# Nanobody substitutions against a gammaproteobacterial orphan protein

The site on this orphan protein from Gammaproteobacteria posed a problem of mixed chemistry. Its strands and an adjoining loop placed nonpolar side chains among histidines and charged groups, so a binder had to cover the greasy parts without leaving polar atoms stranded. All structures and effects on binding described here were computed, not measured.

Target sequence: MASDPDKLLKQHPGLTHSELQKVTSHVQREKDEWFLNTVMIEGHSVPFKFKRKKAYKSLTDARVNLTYYPEVETVAGFKVEIMHVVRIKKS

Starting nanobody: EVQVVESGGGLVQPGGSLRLSCAASGFSYSDDNVLVGWYRQAPGNQHERVAIIASEENKIYPDSVKGRFTISRDNAKNTGYLQMNSLKSEDTAVYYCATIVITSSSRLEAYWGQGTQVTVSS

The predicted pose of the binder on its target:
Amino acid sequence: MASDPDKLLKQHPGLTHSELQKVTSHVQREKDEWFLNTVMIEGHSVPFKFKRKKAYKSLTDARVNLTYYPEVETVAGFKVEIMHVVRIKKS
Amino acid sequence: EVQVVESGGGLVQPGGSLRLSCAASGFSYSDDNVLVGWYRQAPGNQHERVAIIASEENKIYPDSVKGRFTISRDNAKNTGYLQMNSLKSEDTAVYYCATIVITSSSRLEAYWGQGTQVTVSS
């Protein structure tokens, strides 16, 4: 197979889409006119984070469909993995 | 046969601006089924995600472009946009648009254009 960069991009947008995922906890706090959300998803060990202009009603115990990608945050000098959520919607 | 066409690239001086467009055909955009992403690749480098939009309320940028680039979309025109301000030499790359469809089988299918060159040089 040719190593065409455009061909590789077509196969790997760098996003994961998962459906019917159970939210086990949802923490929301306000900062600088944004609402910062952290959800934990059953079966995943890392937090899923998103930021929105409006407050979300708690998603705890809901099933959600989400599209996300991994990212590294620095917390107190340590690098930790999180998931950035691009799209999240109740199933 | 989804088709994606980018336009709007070119040569610009540092500090300048460009607006890229990404027209899709063969499918209808909605916030429920389509994400639009912009990616870039400079020679010898891995490609880098520079913006993703799911809706006007759901946009994400890496730190390298945050505050300078703005992604938007017009679902009625099946078109995504990338406004690039305060351009720097390190923004020089081929820019690719991805139309990312959430299929009825709950999978992602990405459709890419051929790319548009952006060159930032004094």

Numbering runs sequentially along each chain, with no antibody scheme applied. Every substitution was in the nanobody, and each mutant was made from and compared with the best design so far.

1. The first mutant had methionine in place of Ile52 in CDR2 and leucine in place of Ile102 in CDR3. Ile52 had rested on target Leu15 and Val86, and Ile102 on target His17 and Arg87. The modelled interaction was about as strong as before, and the starting design was retained. Met52 only grazed its partners and Leu102 kept just His17, but new hydrogen bonds elsewhere may have offset the looser packing.

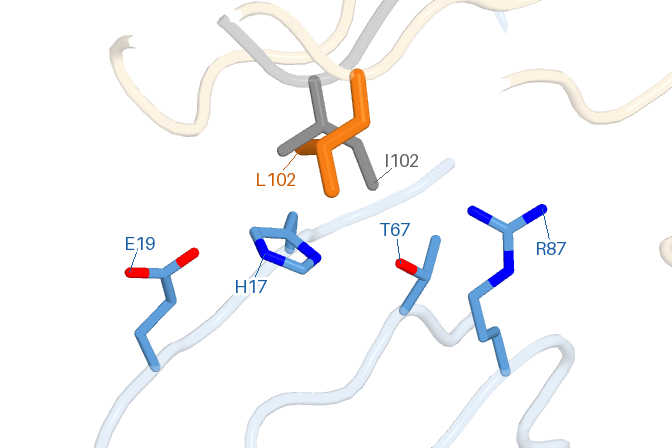
Leucine in place of Ile102 near target His17 and Arg87, with the old side chain gray, the new one orange and target residues blue. Throughout, dashed lines are the polar contacts of just the one model drawn; the discussion ignores those that don't recur across predictions.

2. Glutamate went in place of Leu108, a CDR3 residue that had lain against target Leu15 and His17. By the model, this mutant was less likely to bind, and it was dropped. Glu108 touched target Pro13 and hydrogen-bonded to His17, but the pose shifted and binder Tyr39 and Ile100 lost their packing against Pro13. The new bond probably could not repay the cost of putting a charge on a nonpolar patch.

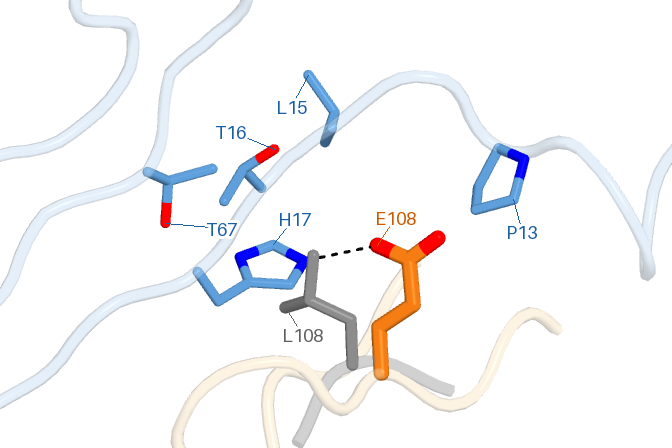
Glutamate in place of Leu108, with target Pro13, Leu15 and His17.

3. Asparagine in place of Leu35 in CDR1 was paired with valine in place of Ile52. Both old residues had contacted target Val86, and Ile52 also Leu15. The modelled interaction got weaker, so neither was kept. Asn35 hydrogen-bonded to target Arg87 instead of covering Val86, while the shorter Val52 no longer reached Leu15. Reduced nonpolar cover was a plausible cause, though neither substitution was tested alone.

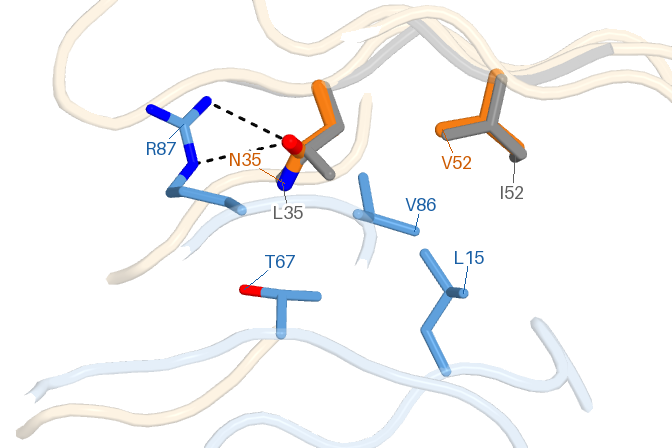
Asparagine in place of Leu35 and valine in place of Ile52, with target Leu15, Val86 and Arg87.

4. This mutant carried phenylalanine in place of both Ile102 and Leu108, which between them had covered target Leu15, His17 and Arg87. It was far less likely to bind, by the model, and was discarded. No reliable pose emerged, so there were no new contacts to interpret. Two rigid rings may have been too bulky for the space around target His17.

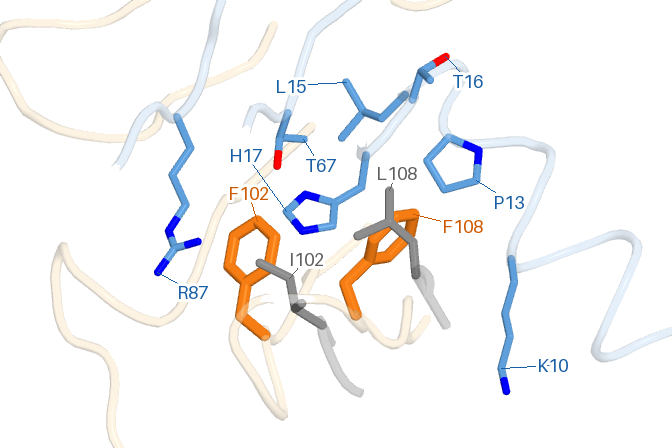
Phenylalanine in place of Ile102 and Leu108, with target Pro13, Leu15, His17 and Arg87.

5. Arginine was put in place of Ser106 in CDR3, which had touched and hydrogen-bonded to target Glu19. The modelled interaction hardly changed, and serine stayed. Arg106 lay against Glu19 without forming a salt bridge or keeping the hydrogen bond. Bringing opposite charges close was apparently not enough to help.

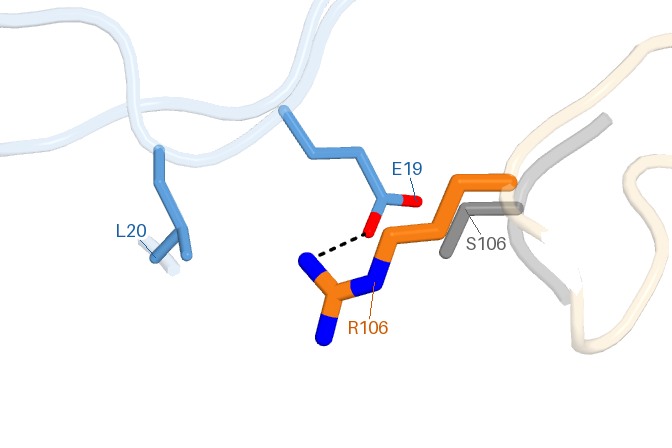
Arginine in place of Ser106, with target Glu19 and Leu20.

6. Serine in place of Asp31 in CDR1 came with tryptophan in place of Asn58 in CDR2. The backbone of Asp31 had hydrogen-bonded to target Arg87, while Asn58 had touched and hydrogen-bonded to target Arg52. The modelled interaction got stronger, making this the best design so far. Ser31 kept the backbone bond, and Trp58 spread across target Phe50, Arg52, Tyr56, Val86, Arg87 and Ile88. That broad contact suited an indole ring and may have explained the gain, although the two substitutions were not separated.

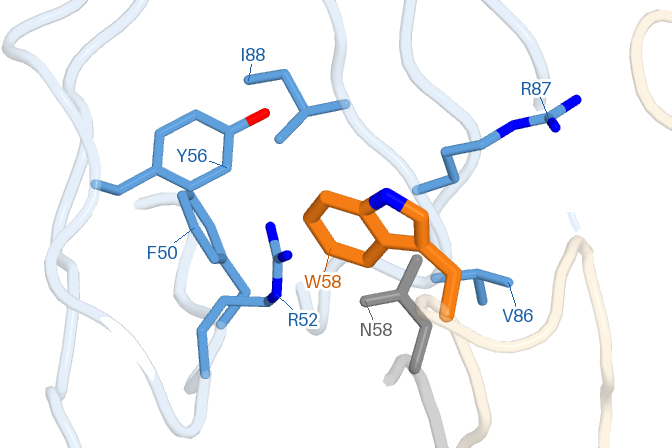
Tryptophan in place of Asn58, with target Phe50, Arg52, Tyr56, Val86, Arg87 and Ile88.

7. Next came tryptophan in place of Glu57, a CDR2 residue that had only brushed target Arg52. By the model, binding became much less likely, and glutamate was retained. With no dependable pose, contacts could not explain the result. Crowding beside binder Trp58 and the loss of a negative charge near the arginine were both possible causes.

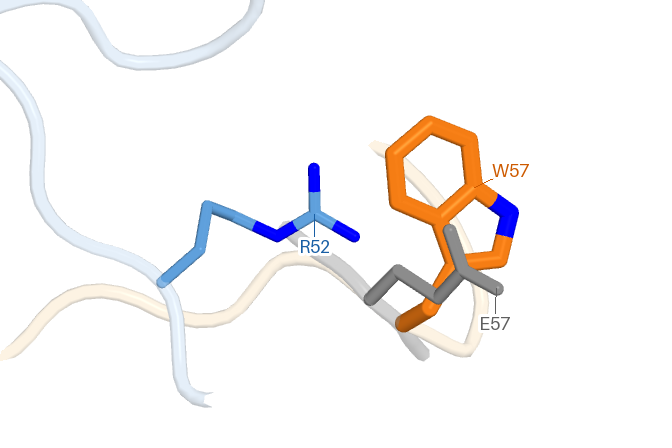
Tryptophan in place of Glu57, laid onto the earlier design's pose beside target Arg52.

8. This mutant combined asparagine in place of Trp58, histidine in place of Ile60, leucine in place of Thr103 and glycine in place of Ser105. In CDR2, Trp58 had covered its broad patch and Ile60 had met target Tyr69, His84 and Val86; the two CDR3 residues had lacked steady contacts. The modelled interaction grew stronger, and all four were carried forward. Asn58 and His60 hydrogen-bonded to the target backbone at Val86 and Val85, respectively. The Gly105 backbone bonded to target Glu19, while Leu103 only skimmed His17 and Glu19. Together, the new bonds seemed to outweigh the lost tryptophan packing.

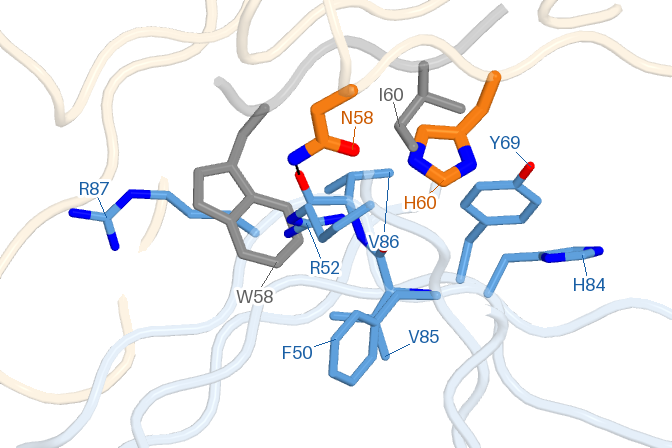
Asparagine in place of Trp58 and histidine in place of Ile60, with target Arg52, Tyr69, His84, Val85 and Val86.

9. Phenylalanine was tried in place of Tyr29, a CDR1 residue with no lasting target contact. The mutant was about as likely to bind, by the model, and was not adopted. Phe29 made no steady contact either, so the missing hydroxyl presumably had little role at the interface.

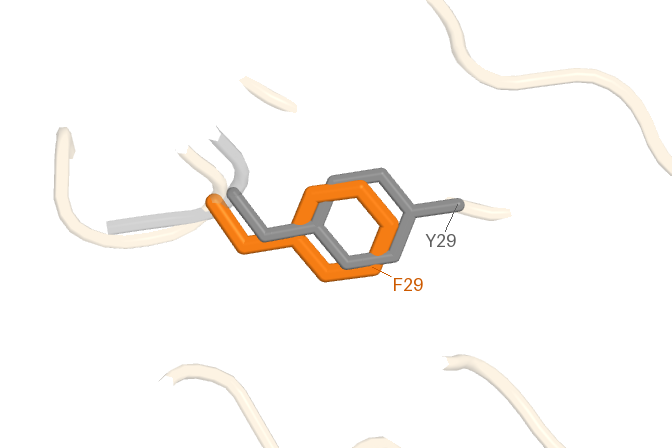
Phenylalanine in place of Tyr29, with no target residue near enough to draw.

10. Tyrosine went in place of Asn33 in CDR1, which had made glancing contact with target Arg87. The strength of the modelled interaction held level, and asparagine remained. Tyr33 engaged Arg87 just as faintly, suggesting that the larger ring found no extra surface to cover.

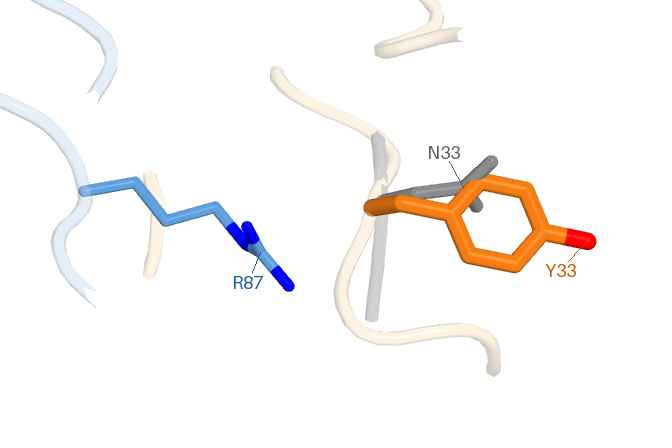
Tyrosine in place of Asn33, beside target Arg87.

11. Valine was introduced in place of Ala54 in CDR2, which had scarcely reached target Val86. The model made this mutant more likely to bind, and it became the best design so far. Val54 packed against Val86, and binder His60 now hydrogen-bonded to target His84 and the Val86 backbone. Binder Leu108 also gained contact with target Pro13. The added methyl groups probably filled a small nonpolar gap and helped settle the nearby polar contacts.

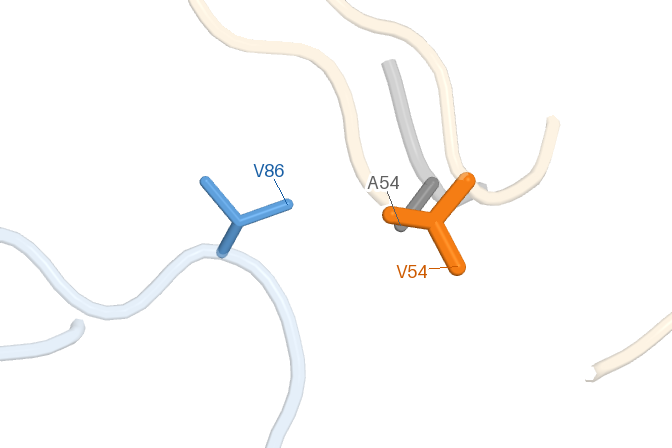
Valine in place of Ala54, beside target Val86.

12. Aspartate in place of Asn58 and tyrosine in place of His60 were joined by lysine in place of Ser104 and glutamine in place of Arg107. Asn58 and His60 had bonded to the target's Val86 backbone, and His60 also to His84; Ser104 and Arg107 had grazed target Glu19 and His17, respectively. The modelled interaction got much weaker, and the set was rejected. Asp58 traded its backbone bond for a salt bridge with target Arg52. Tyr60 kept the Val86 bond but hydrogen-bonded to Arg52 instead of His84. The two CDR3 replacements stayed peripheral, while binder Ser106 lost a backbone bond to Glu19. The rearranged polar network was a likely cause, but no single substitution could be blamed.

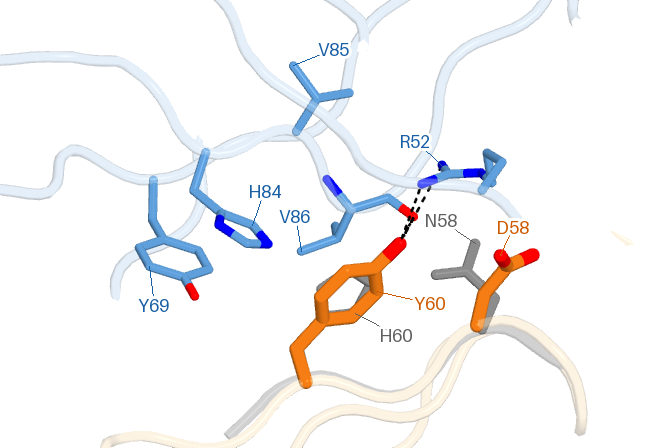
Aspartate in place of Asn58 and tyrosine in place of His60, with target Arg52, His84 and Val86.

13. Threonine in place of Ile102 accompanied tyrosine in place of Ser104. Ile102 had sat against target His17 and Arg87, whereas Ser104 had hardly met target Glu19. Binding was far less likely, by the model, and both were left behind. The pose was too uncertain to read. A smaller, polar threonine may have given up useful packing, though the bulky tyrosine could also have disturbed CDR3.

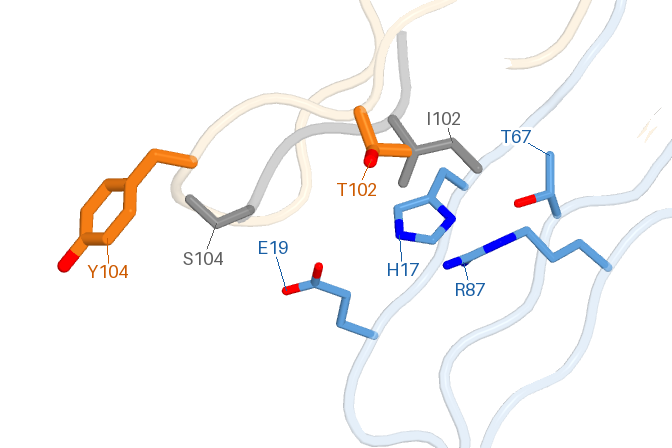
Threonine in place of Ile102 and tyrosine in place of Ser104, laid onto the earlier design's pose with target His17, Glu19 and Arg87.

14. Valine was tested in place of Asn58, which had hydrogen-bonded to the backbone of target Val86. The modelled interaction weakened, so asparagine stayed. Val58 leaned on target Arg52, and the Val86 backbone lost its bonds to both binder position 58 and His60. Valine's side chain cannot form hydrogen bonds, and its packing apparently did not make up the difference.

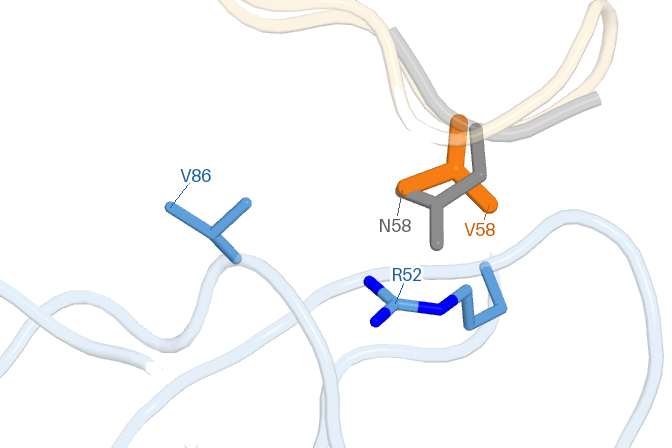
Valine in place of Asn58, with target Arg52 and Val86.

15. This mutant had tyrosine in place of Asp32 in CDR1 and threonine in place of Ile102. Asp32 had formed a salt bridge with target Lys89 and a backbone hydrogen bond to Arg87, while Ile102 had covered target His17 and Arg87. The modelled interaction became far weaker, and the pair was dropped. No trustworthy pose was obtained. Threonine at 102 had now appeared in two large losses, which cast suspicion on it, but removing the charge that paired with Lys89 could also have mattered.

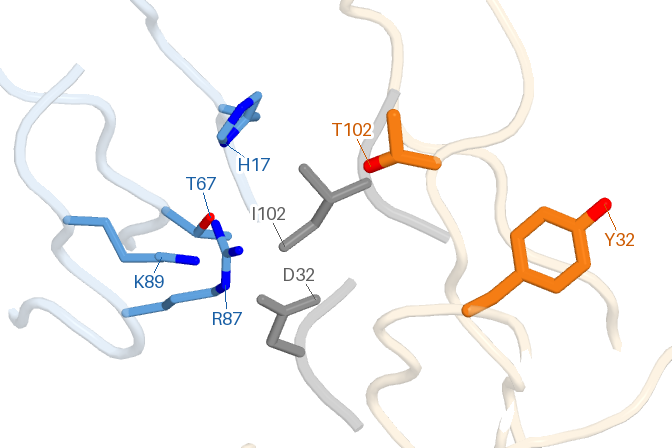
Tyrosine in place of Asp32 and threonine in place of Ile102, laid onto the earlier design's pose with target His17, Arg87 and Lys89.

16. Glutamate went in place of Asn58, the partner of the target's Val86 backbone. By the model, the mutant was less likely to bind, and it was not kept. Glu58 formed a salt bridge with target Arg52 but gave up the backbone bond. Unlike an amide, a carboxylate cannot donate a hydrogen bond, and the charge pair seemed a poor exchange.

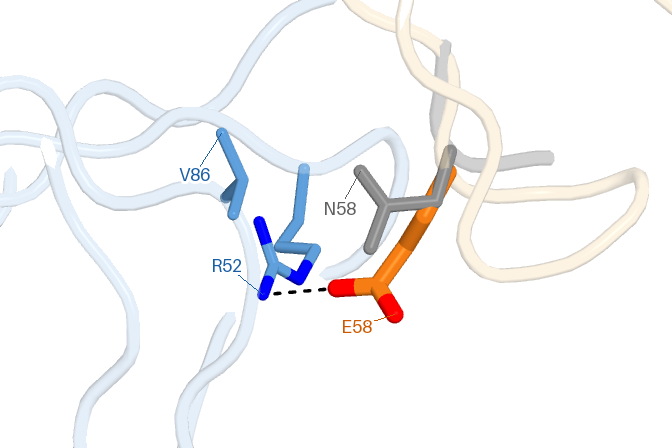
Glutamate in place of Asn58, with target Arg52 and Val86.

17. Serine was put in place of Ala110, a CDR3 residue resting on target Pro13. This left the modelled interaction essentially unchanged, and alanine was retained. Ser110 kept the contact, although binder Leu108 lost its own with Pro13. The position appeared to accept either small side chain.

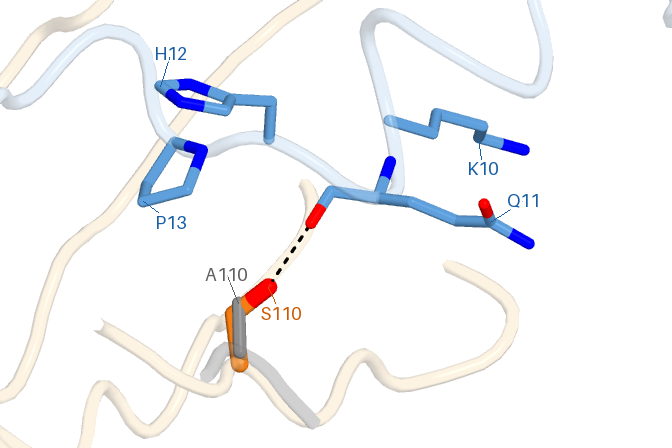
Serine in place of Ala110, with target Lys10, Gln11, His12 and Pro13.

18. Aspartate in place of Asn33, alanine in place of Val54, phenylalanine in place of Asn58 and arginine in place of Ser104 were made together. Val54 had packed against target Val86 and Asn58 had bonded to its backbone; Asn33 and Ser104 had lightly touched target Arg87 and Glu19, respectively. The modelled interaction got weaker, and none was carried forward. Asp33 gained a salt bridge with Arg87, Phe58 covered target Phe50, Arg52 and Val86, and Arg104 remained marginal. However, Ala54 barely reached Val86, and the hydrogen bonds from binder positions 58 and 60 disappeared. Those losses probably outweighed the gains.

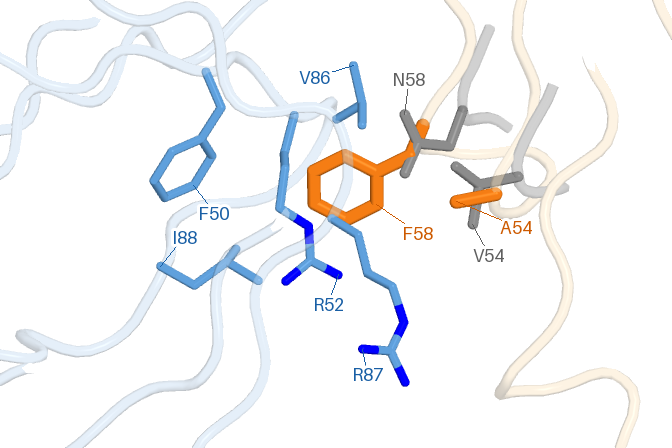
Phenylalanine in place of Asn58 and alanine in place of Val54, with target Phe50, Arg52 and Val86.

The best design overall was mutant 11. It had a confidently predicted interface and, by the model, was far more likely to bind than the starting nanobody. It carried serine in place of Asp31, valine in place of Ala54, histidine in place of Ile60, leucine in place of Thr103 and glycine in place of Ser105.

Final nanobody: EVQVVESGGGLVQPGGSLRLSCAASGFSYSSDNVLVGWYRQAPGNQHERVAIIVSEENKHYPDSVKGRFTISRDNAKNTGYLQMNSLKSEDTAVYYCATIVILSGSRLEAYWGQGTQVTVSS

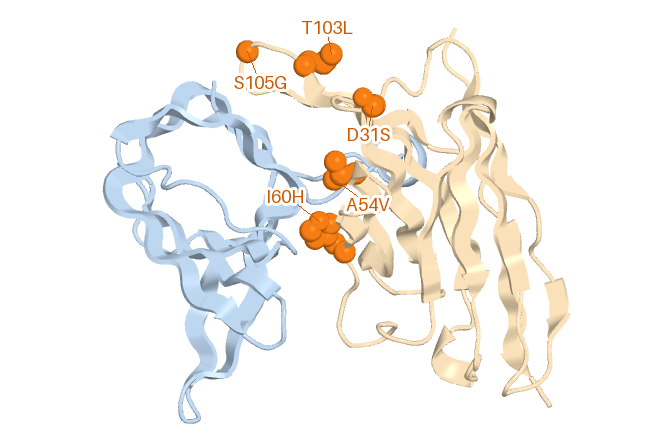
The whole final complex, with the target pale blue, the binder pale orange and side chains that differ from the start as orange spheres.

The predictions favored a binder that engaged both the side chain and the backbone of target Val86. Valine at binder position 54 supplied nonpolar cover, while asparagine at 58 and histidine at 60 bonded to the backbone, with His60 also reaching target His84. Single substitutions supported Val54 and Asn58, whereas His60 arrived in a group. Tryptophan at 58 featured in an earlier gain, while position 60 was still isoleucine.

Over target Pro13, Leu15 and His17, the predictions favored aliphatic side chains in CDR3, namely isoleucine or possibly leucine at 102 and leucine at 108, along with a small residue at 110. Binder Tyr39, Ile100 and Trp112 also covered Pro13 but were never varied. Further polar contacts linked binder Gly105 and Ser106 to target Glu19, and binder Asp32 to target Arg87 and Lys89.

The predictions disfavored glutamate at binder position 108, tryptophan at 57, and valine or glutamate at 58. Paired phenylalanines at 102 and 108 and both combinations containing Thr102 also fared badly. No mutant that gained a salt bridge to a target arginine at the expense of the bond from Asn58 to the Val86 backbone was predicted to bind as well as its parent.